A glutamate on one of the target's strands stands out in this binding site, because a tyrosine, an arginine and a glutamine of the starting antibody all converge on it. The target is a YgiT-type zinc finger protein from Pseudomonadota, possibly just one domain of it, and the binder is an antibody Fv. All structures and binding outcomes here are predicted, not measured.

Target sequence: MKCPVCGSADLVREKRDMPFTYREQTTVITEVGADWCNACGEALTDPEQSERVMAAIKRFRLQVDAG

Starting antibody: VH: QVQLVQSGAEVKKPGASVKVSCKGSGYTFRDYYIHWVRQAPGQRLEWIGEILVGLRDAKYNQKFKGRVTLTVDISASTAYMELSSLRSEDTAVYYCARSQIWGNGALPIWGQGTLVTVSS VL: DVVMTQSPLSLPVTPGEPASISCRSSQSVVDDVGMNYLNWYLQKPGQSPQLLIYGASNRASGVPDRFSGSGSGTDFTLKISRVEAEDVGVYYCMQARLYPHTFGQGTKVEIK

Predicted structure:
């Protein structure tokens, strides 16, 4: 399946660590299962992975803002 | 195909409010930032703010603080920008655009723009 | 606010010749791991902006290889190796590292 954003590459289903940066601080969300585009960096997550990623981001942003 | 489709042009009087919609399709709406950017006639692009859709967490350009509200209706895959206390200098084309929640903040997907005209 | 300064603001070019656009930021837009939060857009007449270059140097999908970006930190350059008629429009750099995110003034590229 071609990437729906860039159209340049086929998506690769795998788990990857995802760095996320907020206010100059970085965390890593580990083992994110998604369909990944190696050309543009798009990731298509399923609902369970999406919720896990959002929860991790929310926690990290609260930690950074608190301190 | 990933798309952002915006509501139509608006004509408003000074002191009124405007609410522009931005409907996303072809992707999981809650997993991205929606940014709002405006362009007054002959002027540079100006970032208004962003909302992390899944968290309903907005950040604003301080220039617009108190006058702008960013909201989302996730079930309708739609983001909204409301600008209040309109003035003539708010006449601009308003764009929505989408970025990933990671990476360098690039905006590969833009709406078609919504002209808001403020005149007496 | 981070001020993004583009030079030149107007760039008339002869078709087939190279063009170069400078973008300087008043504060660093590179992070501790070397990621540049600097992106380039082209706004063709009457259109929405379109992404050309992300992360200072990576071409977006569908962008011809005559476009290239370089630089890091505070000084960035967009180059067009051979300008074509379809390249006319206003080019903007944008930083997305610091709030508020900010754009340069734009560089209007025209065929002379």
């Amino acid at each position: 399946m071609k990437c729906p954003v860039c159209g340049s590459a086929d998506l690769v289903r795998e788990k990857r660590d995802m760095p996320f940066t907020y206010r100059e601080q970085t965390t890593v969300i580990t083992e994110v299962g998604a369909d990944w585009c190696n050309a543009c960096g798009e990731a298509l997550t399923d609902p369970e992975q999406s919720e896990r990623v959002m929860a991790a981001i929310k926690r990290f942003r609260l930690q950074v803002d608190a301190g | 195909q990933v798309q952002l489709v915006q509501s139509g042009a608006e004509v408003k009087k000074p002191g009124a409010s405007v609410k522009v919609s931005c409907k996303g399709s072809g992707y999981t709406f809650r997993d991205y930032y929606i940014h709002w950017v405006r362009q007054a006639p002959g002027q540079r692009l100006e970032w208004i703010g962003e909302i992390l859709v899944g968290l309903r967490d907005a950040k604003y350009n301080q220039k617009f603080k108190g006058r702008v509200t960013l909201t989302v209706d996730i079930s309708a895959s739609t983001a909204y920008m409301e600008l209040s206390s309109l003035r003539s200098e708010d006449t601009a084309v308003y764009y929505c655009a989408r970025s990933q929640i990671w990476g360098n903040g690039a905006l590969p997907i833009w709406g078609q723009g919504t002209l808001v005209t403020v005149s007496s | 606010d981070v001020v993004m300064t583009q030079s030149p603001l107007s760039l008339p070019v002869t078709p087939g010749e190279p063009a170069s656009i400078s973008c300087r930021s008043s504060q660093s837009v590179v992070d501790d791991v070397g990621m540049n939060y600097l992106n380039w857009y082209l706004q063709k007449p009457g259109q929405s902006p379109q992404l050309l270059i992300y992360g200072a140097s990576n071409r977006a999908s569908g962008v011809p290889d005559r476009f290239s970006g370089s630089g890091s930190g505070t000084d960035f350059t967009l180059k067009i190796s051979r300008v074509e008629a379809e390249d006319v429009g206003v080019y903007y750099c944008m930083q997305a590292r610091l709030y508020p995110h900010t754009f340069g003034q734009g560089t209007k590229v025209e065929i002379k």

Residues are numbered sequentially along each chain, not by an antibody scheme. The glutamate is target Glu42, and its partners are heavy-chain Tyr32, Arg98 and Gln100. The heavy chain also meets a target helix bearing Ser50, Met54, Ile57, Lys58 and Arg61, while the light chain reaches target loops at Cys6 and Glu24. Each mutant is made from, and compared with, the best design so far, called the baseline.

## Heavy-chain Thr28 and Leu55

Heavy-chain Thr28→Gln with Leu55→Asp is predicted to weaken binding. In the baseline, Thr28 in CDR-H1 has no steady partner, whereas Leu55 in CDR-H2 lies against target Met54 and Lys58. The mutant cannot be placed reliably on the target. A carboxylate plausibly suits that methionine poorly, but the two changes are not separated.

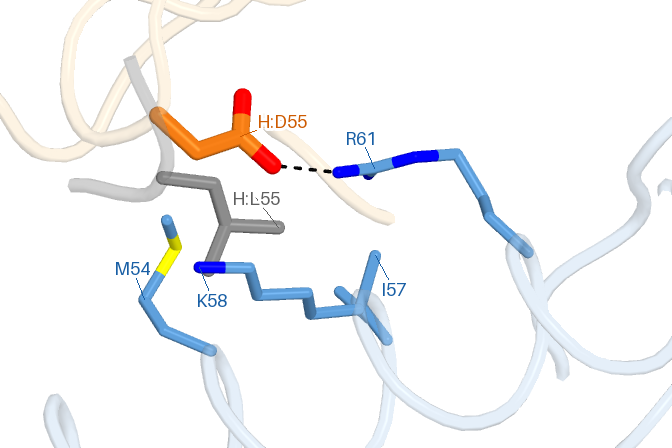
Heavy-chain Leu55→Asp, with the old side chain gray, the new one orange, and target Met54, Ile57, Lys58 and Arg61 blue. Each close-up shows one of several predicted models, with close polar atoms joined by dashes; the description keeps to bonds found in a majority of the models.

## Heavy-chain Tyr32 and Leu55

The mutant carrying heavy-chain Tyr32→Trp and Leu55→Thr is inferior by the score, and its pose is uncertain. Tryptophan lacks the hydroxyl that tyrosine can offer target Glu42, and threonine has less nonpolar reach toward target Met54 and Lys58. Either loss could be responsible.

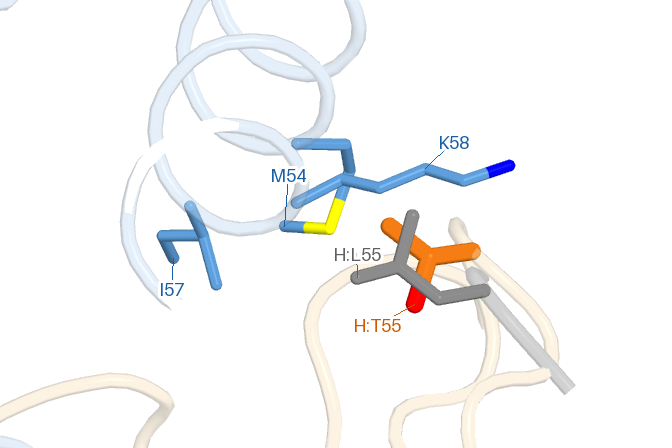
Heavy-chain Leu55→Thr beside target Met54, Ile57 and Lys58.

## Heavy-chain Asp31 and Ile101

Heavy-chain Asp31→Leu and Ile101→Met leave predicted binding about the same, so the baseline stands. Leu31 trades a hydrogen bond to target Ser50 for packing against Thr45, Ser50, Val53 and Met54. In CDR-H3, Met101 keeps target Ile57 but loses Met54, which also parts from heavy-chain Leu52. The gains and losses may cancel.

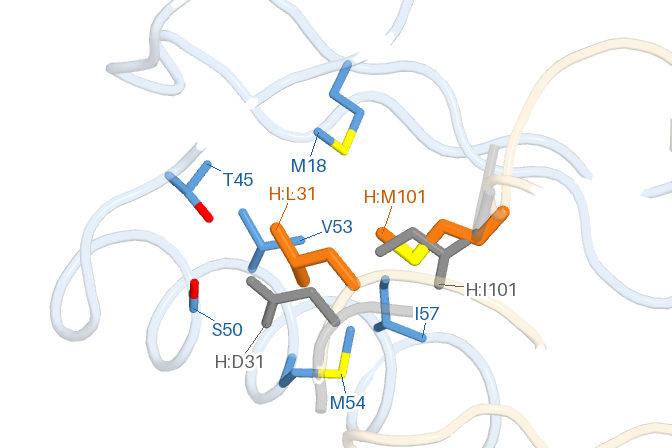
Heavy-chain Ile101→Met and Asp31→Leu with target Met18, Thr45, Ser50, Val53, Met54 and Ile57.

## Light-chain Arg97

Light-chain Arg97→Leu, in CDR-L3, is predicted to strengthen binding and enters the baseline. Both side chains rest against target Glu24; the arginine, despite its opposite charge, has no salt bridge to lose. The new contacts arise in CDR-L1, where light-chain Asp31 meets target Thr21, and light-chain Asp32 touches target Gln25 and forms a backbone hydrogen bond with Glu24. The smaller, neutral leucine may let this neighbouring loop settle closer.

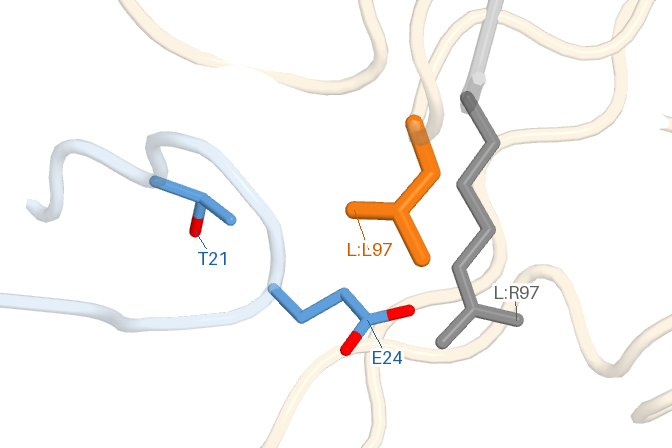
Light-chain Arg97→Leu near target Thr21 and Glu24.

## Light-chain Asp31 and Asp32

Light-chain Asp31→Ser with Asp32→Asn scores level with the baseline and is not kept. The aspartates' hydrogen bonds to target Thr21, Glu24 and Thr26 disappear, although Asn32 still lies against target Gln25. These bonds appear dispensable, or are offset by new packing between heavy-chain Tyr33 and target Phe20.

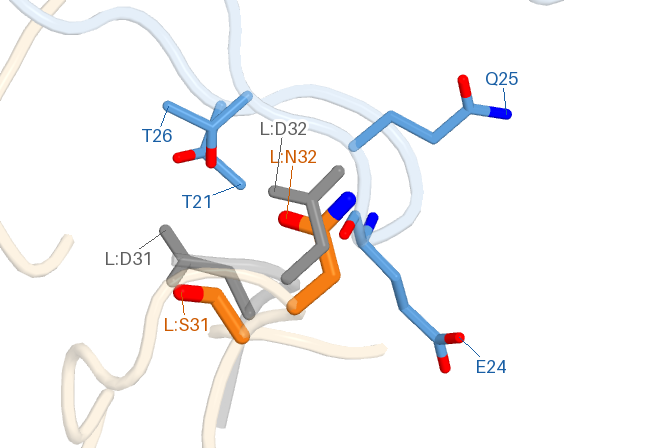
Light-chain Asp32→Asn and Asp31→Ser with target Thr21, Glu24, Gln25 and Thr26.

## Heavy-chain Tyr33 and light-chain Tyr99

Combining heavy-chain Tyr33→Phe with light-chain Tyr99→Ala makes little difference to predicted binding, and neither is retained. Phe33 gives up a hydrogen bond to target Arg61 and packs against target Phe20. Ala99 loses the contacts its predecessor makes with target Tyr22 and Arg23. Aromatic packing gained in one place may pay for that lost in the other.

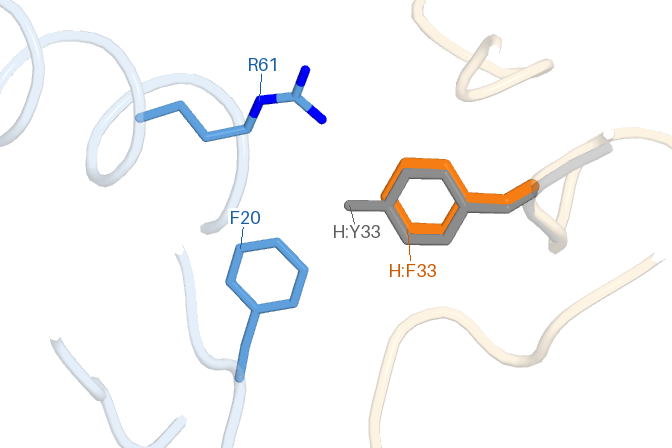
Heavy-chain Tyr33→Phe with target Phe20 and Arg61.

## Heavy-chain Arg98 and light-chain Ser61

Heavy-chain Arg98→Gly with light-chain Ser61→Ile is superior by the score and becomes the baseline. Glycine forfeits the salt bridge to target Glu42. In CDR-L2, however, isoleucine extends the serine's contact with target Cys6 to Ala39 and Cys40. Covering this largely nonpolar patch plausibly outweighs the lost charge pair, though neither change is tested alone. Heavy-chain Gln1 and Gln100 also gain hydrogen bonds to the target backbone.

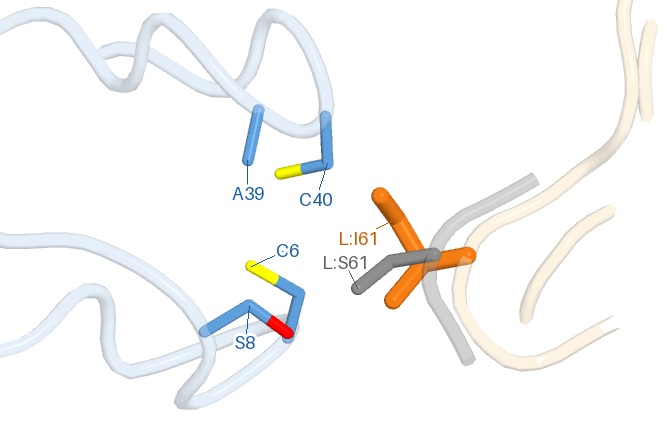
Light-chain Ser61→Ile with target Cys6, Ser8, Ala39 and Cys40.

## Heavy-chain Thr28 and light-chain Tyr99

Together, heavy-chain Thr28→Tyr and light-chain Tyr99→Ile are predicted to weaken binding. Tyr28 turns a glancing contact with target Leu44 into packing, but Ile99 loses target Tyr22 and Arg23, and the backbone bonds just gained by heavy-chain Gln1 and Gln100 vanish. Since alanine at light-chain position 99 is tolerated in another pairing, the missing ring may not be the whole explanation.

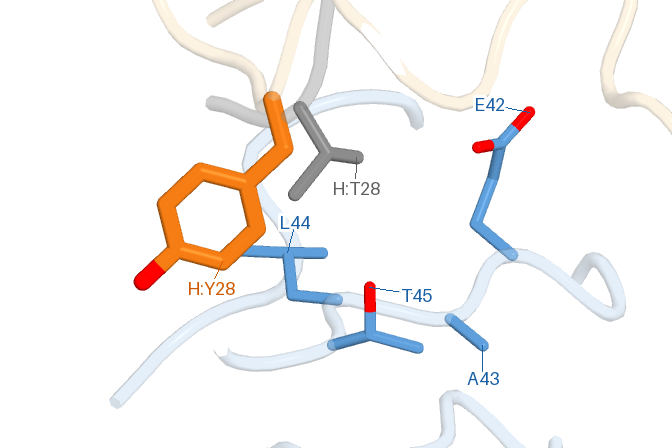
Heavy-chain Thr28→Tyr beside target Glu42, Ala43, Leu44 and Thr45.

## Heavy-chain Gly54 and Ile101

With heavy-chain Gly54→Val and Ile101→Tyr, the antibody is far inferior by the score. In the baseline, Gly54 grazes target Met54, and Ile101 fits among target Met18, Met54 and Ile57. Both replacements add bulk, so crowding is a reasonable inference, but no dependable pose emerges to confirm it.

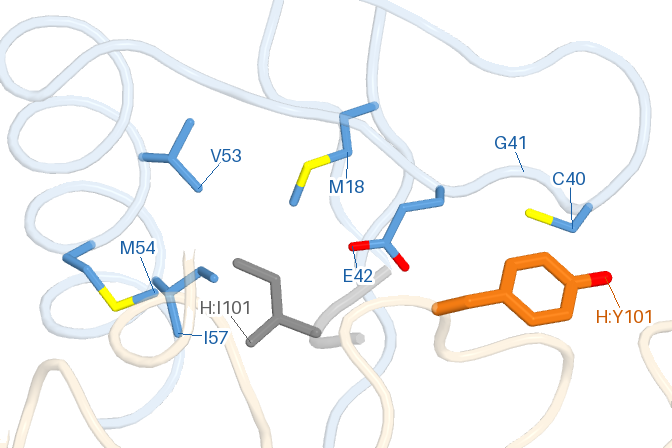
Heavy-chain Ile101→Tyr, laid onto the baseline's pose, with target residues including Met18, Val53, Met54 and Ile57.

## Heavy-chain Trp102

Heavy-chain Trp102→Phe is about neutral by the score, so tryptophan stays. The indole touches target Met18 and Ala43 and donates a hydrogen bond to the backbone of Gly41. Phenylalanine cannot make that bond and instead meets target Met18, Ile29 and Val53. Nonpolar packing seems to substitute evenly for the polar anchor.

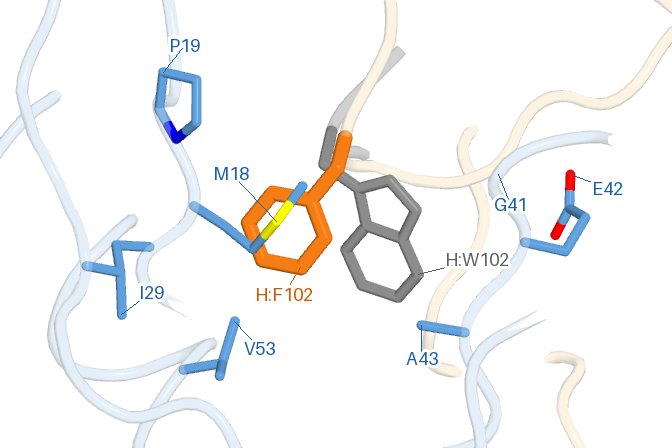
Heavy-chain Trp102→Phe with target residues including Met18, Ile29, Gly41, Ala43 and Val53.

## Heavy-chain Lys59

After heavy-chain Lys59→Ile, predicted binding is essentially unchanged, and the baseline holds. This CDR-H2 lysine packs against target Tyr22 and hydrogen-bonds to it, but also lies near the positive charge of target Arg61. Isoleucine only brushes either residue, probably removing an attraction and a repulsion together.

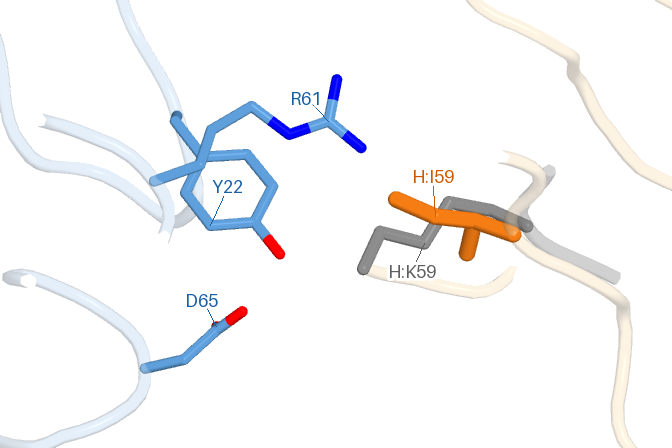
Heavy-chain Lys59→Ile near target Tyr22, Arg61 and Asp65.

## Heavy-chain Gln100

Heavy-chain Gln100→Asp roughly ties with the baseline and is set aside. The glutamine's hydrogen bonds to target Glu42 and the Ala43 backbone are lost, and a negative charge now sits beside that glutamate. These contacts alone would suggest a penalty. Compensation may come from heavy-chain Trp102, which gains packing against target Ile29, Val32 and Trp36.

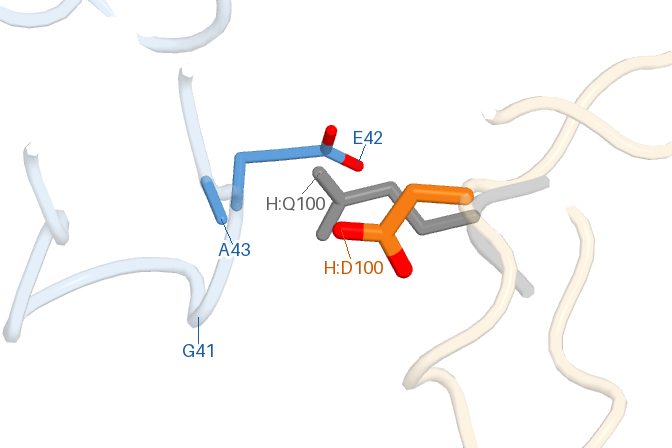
Heavy-chain Gln100→Asp beside target Gly41, Glu42 and Ala43.

## Heavy-chain Gly98 and Trp102

Heavy-chain Gly98→Arg with Trp102→Phe is predicted to strengthen binding, and both changes carry forward. Arg98 restores the salt bridge to target Glu42, while Phe102 exchanges the bond to target Gly41 for a place among Met18, Ile29, Val32 and Val53. Because phenylalanine alone is neutral on the same baseline, the gain probably depends on the arginine, by itself or in concert with the smaller ring.

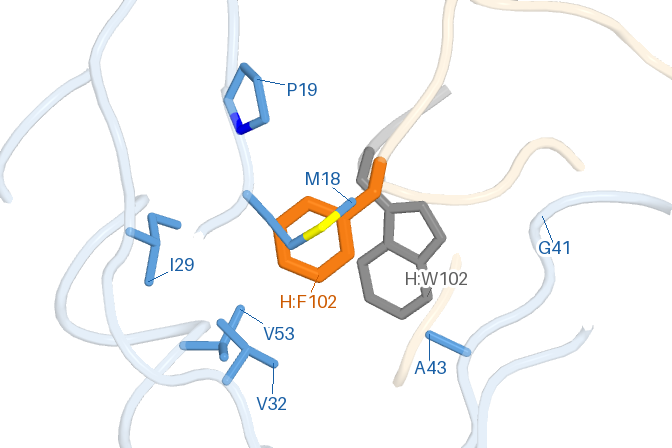
Heavy-chain Trp102→Phe with target residues including Met18, Ile29, Val32, Gly41 and Val53.

## Heavy-chain Tyr33 and Ile101

Heavy-chain Tyr33→Asn with Ile101→Asp is predicted to weaken binding sharply. In the baseline, Tyr33 hydrogen-bonds to target Arg61 and Ile101 rests on target Ile57; the mutant has no trustworthy pose to compare. Burying a carboxylate against nonpolar side chains strips it of water without supplying a partner. That is a likely cause, though the lost ring at heavy-chain position 33 may contribute.

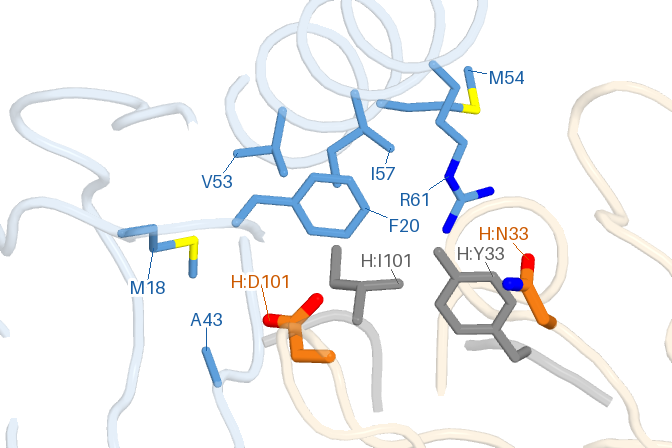
Heavy-chain Ile101→Asp and Tyr33→Asn with target residues including Met18, Phe20, Met54, Ile57 and Arg61.

## Heavy-chain Gly26 and Gly54

The pair heavy-chain Gly26→Met and Gly54→Ile is inferior by the score. Met26 loses the glycine's faint contact with target Pro4, whereas Ile54 packs against target Met54, and further contacts appear elsewhere. The contacts do not explain the decline. One possibility is that either loop needs the backbone freedom of glycine.

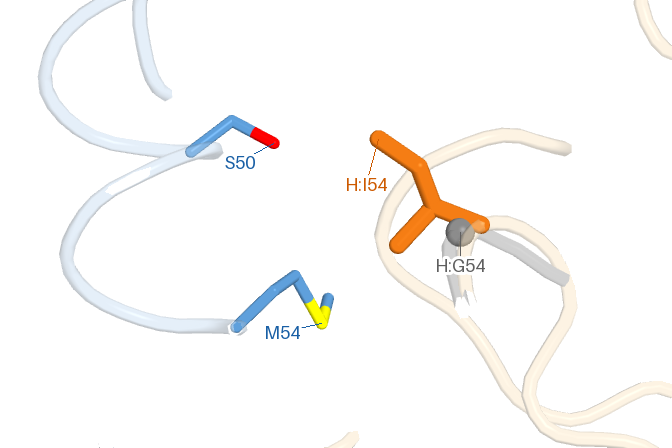
Heavy-chain Gly54→Ile beside target Ser50 and Met54.

## Heavy-chain Phe102

Heavy-chain Phe102→Tyr adds only a hydroxyl, yet is predicted to weaken binding. The ring keeps target Met18 but leaves Ile29, Val32 and Val53, lying instead against Ala43 and hydrogen-bonding to the backbone of Gly41 and Ala43. The hydroxyl's need for a partner seems to draw the ring out of the nonpolar pocket. Tryptophan makes similar contacts and ties with phenylalanine on an earlier baseline, perhaps because its larger surface compensates.

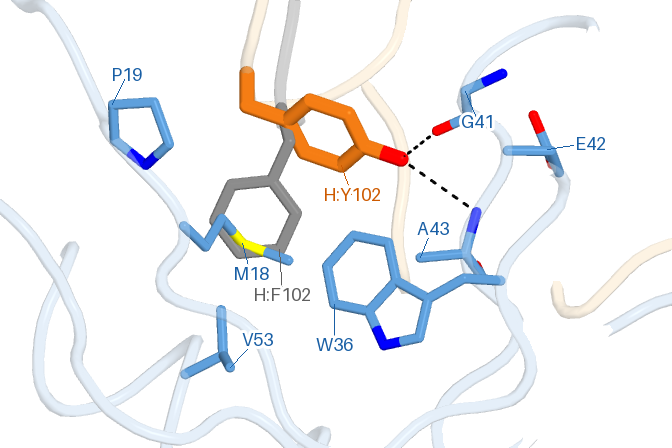
Heavy-chain Phe102→Tyr with target residues including Met18, Trp36, Gly41, Ala43 and Val53.

## Heavy-chain Tyr33 and Pro108

The mutant with heavy-chain Tyr33→Phe and Pro108→His is superior by the score, and both changes are kept. Phe33 again swaps the hydrogen bond to target Arg61 for packing against Phe20. In CDR-H3, His108 just reaches target Cys40, where proline has no steady contact, and heavy-chain Gln100 gains hydrogen bonds to target Glu42 and the Cys40 backbone. The benefit could come from the aromatic pairing, a resettled loop, or both.

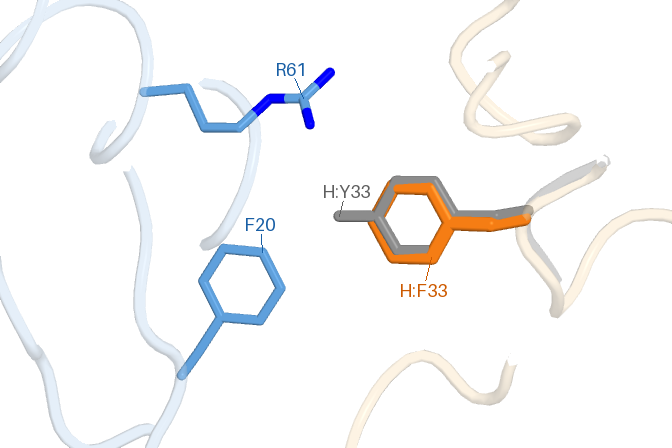
Heavy-chain Tyr33→Phe beside target Phe20 and Arg61.

## The resulting antibody and its site

This last mutant is the best overall, far superior to the start by the score, and its interface is predicted with confidence. It carries heavy-chain Tyr33→Phe, Trp102→Phe and Pro108→His, with light-chain Ser61→Ile and Arg97→Leu.

Final antibody: VH: QVQLVQSGAEVKKPGASVKVSCKGSGYTFRDYFIHWVRQAPGQRLEWIGEILVGLRDAKYNQKFKGRVTLTVDISASTAYMELSSLRSEDTAVYYCARSQIFGNGALHIWGQGTLVTVSS VL: DVVMTQSPLSLPVTPGEPASISCRSSQSVVDDVGMNYLNWYLQKPGQSPQLLIYGASNRAIGVPDRFSGSGSGTDFTLKISRVEAEDVGVYYCMQALLYPHTFGQGTKVEIK

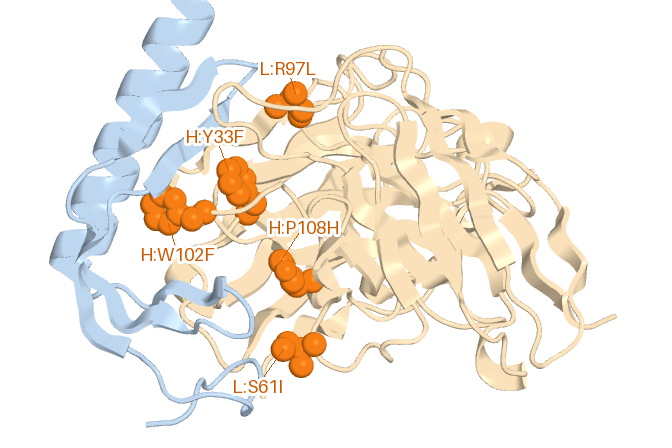
The whole final complex, with the target pale blue, the antibody pale orange, and side chains that differ from the start as orange spheres.

The predictions favor well-fitted nonpolar side chains around a polar anchor at target Glu42, which is served by heavy-chain Tyr32, Arg98 and the more replaceable Gln100. In the heavy chain, they favor Phe102 in the pocket of target Met18, Ile29, Val32 and Val53, Phe33 against target Phe20, and aliphatic Leu55 and Ile101 along the target helix. In the light chain, they favor Ile61 over target Cys6, Ala39 and Cys40, and leucine rather than arginine at position 97, even beside a glutamate.

The clearest thing to avoid is a hydroxyl on heavy-chain Phe102. Paired changes also argue, less directly, against polar residues at heavy-chain position 55, aspartate or tyrosine at 101, and branched side chains in place of Gly54. Extra hydrogen bonds alone are a poor guide: several can be lost at little predicted cost, and new ones need not repay the nonpolar packing they displace.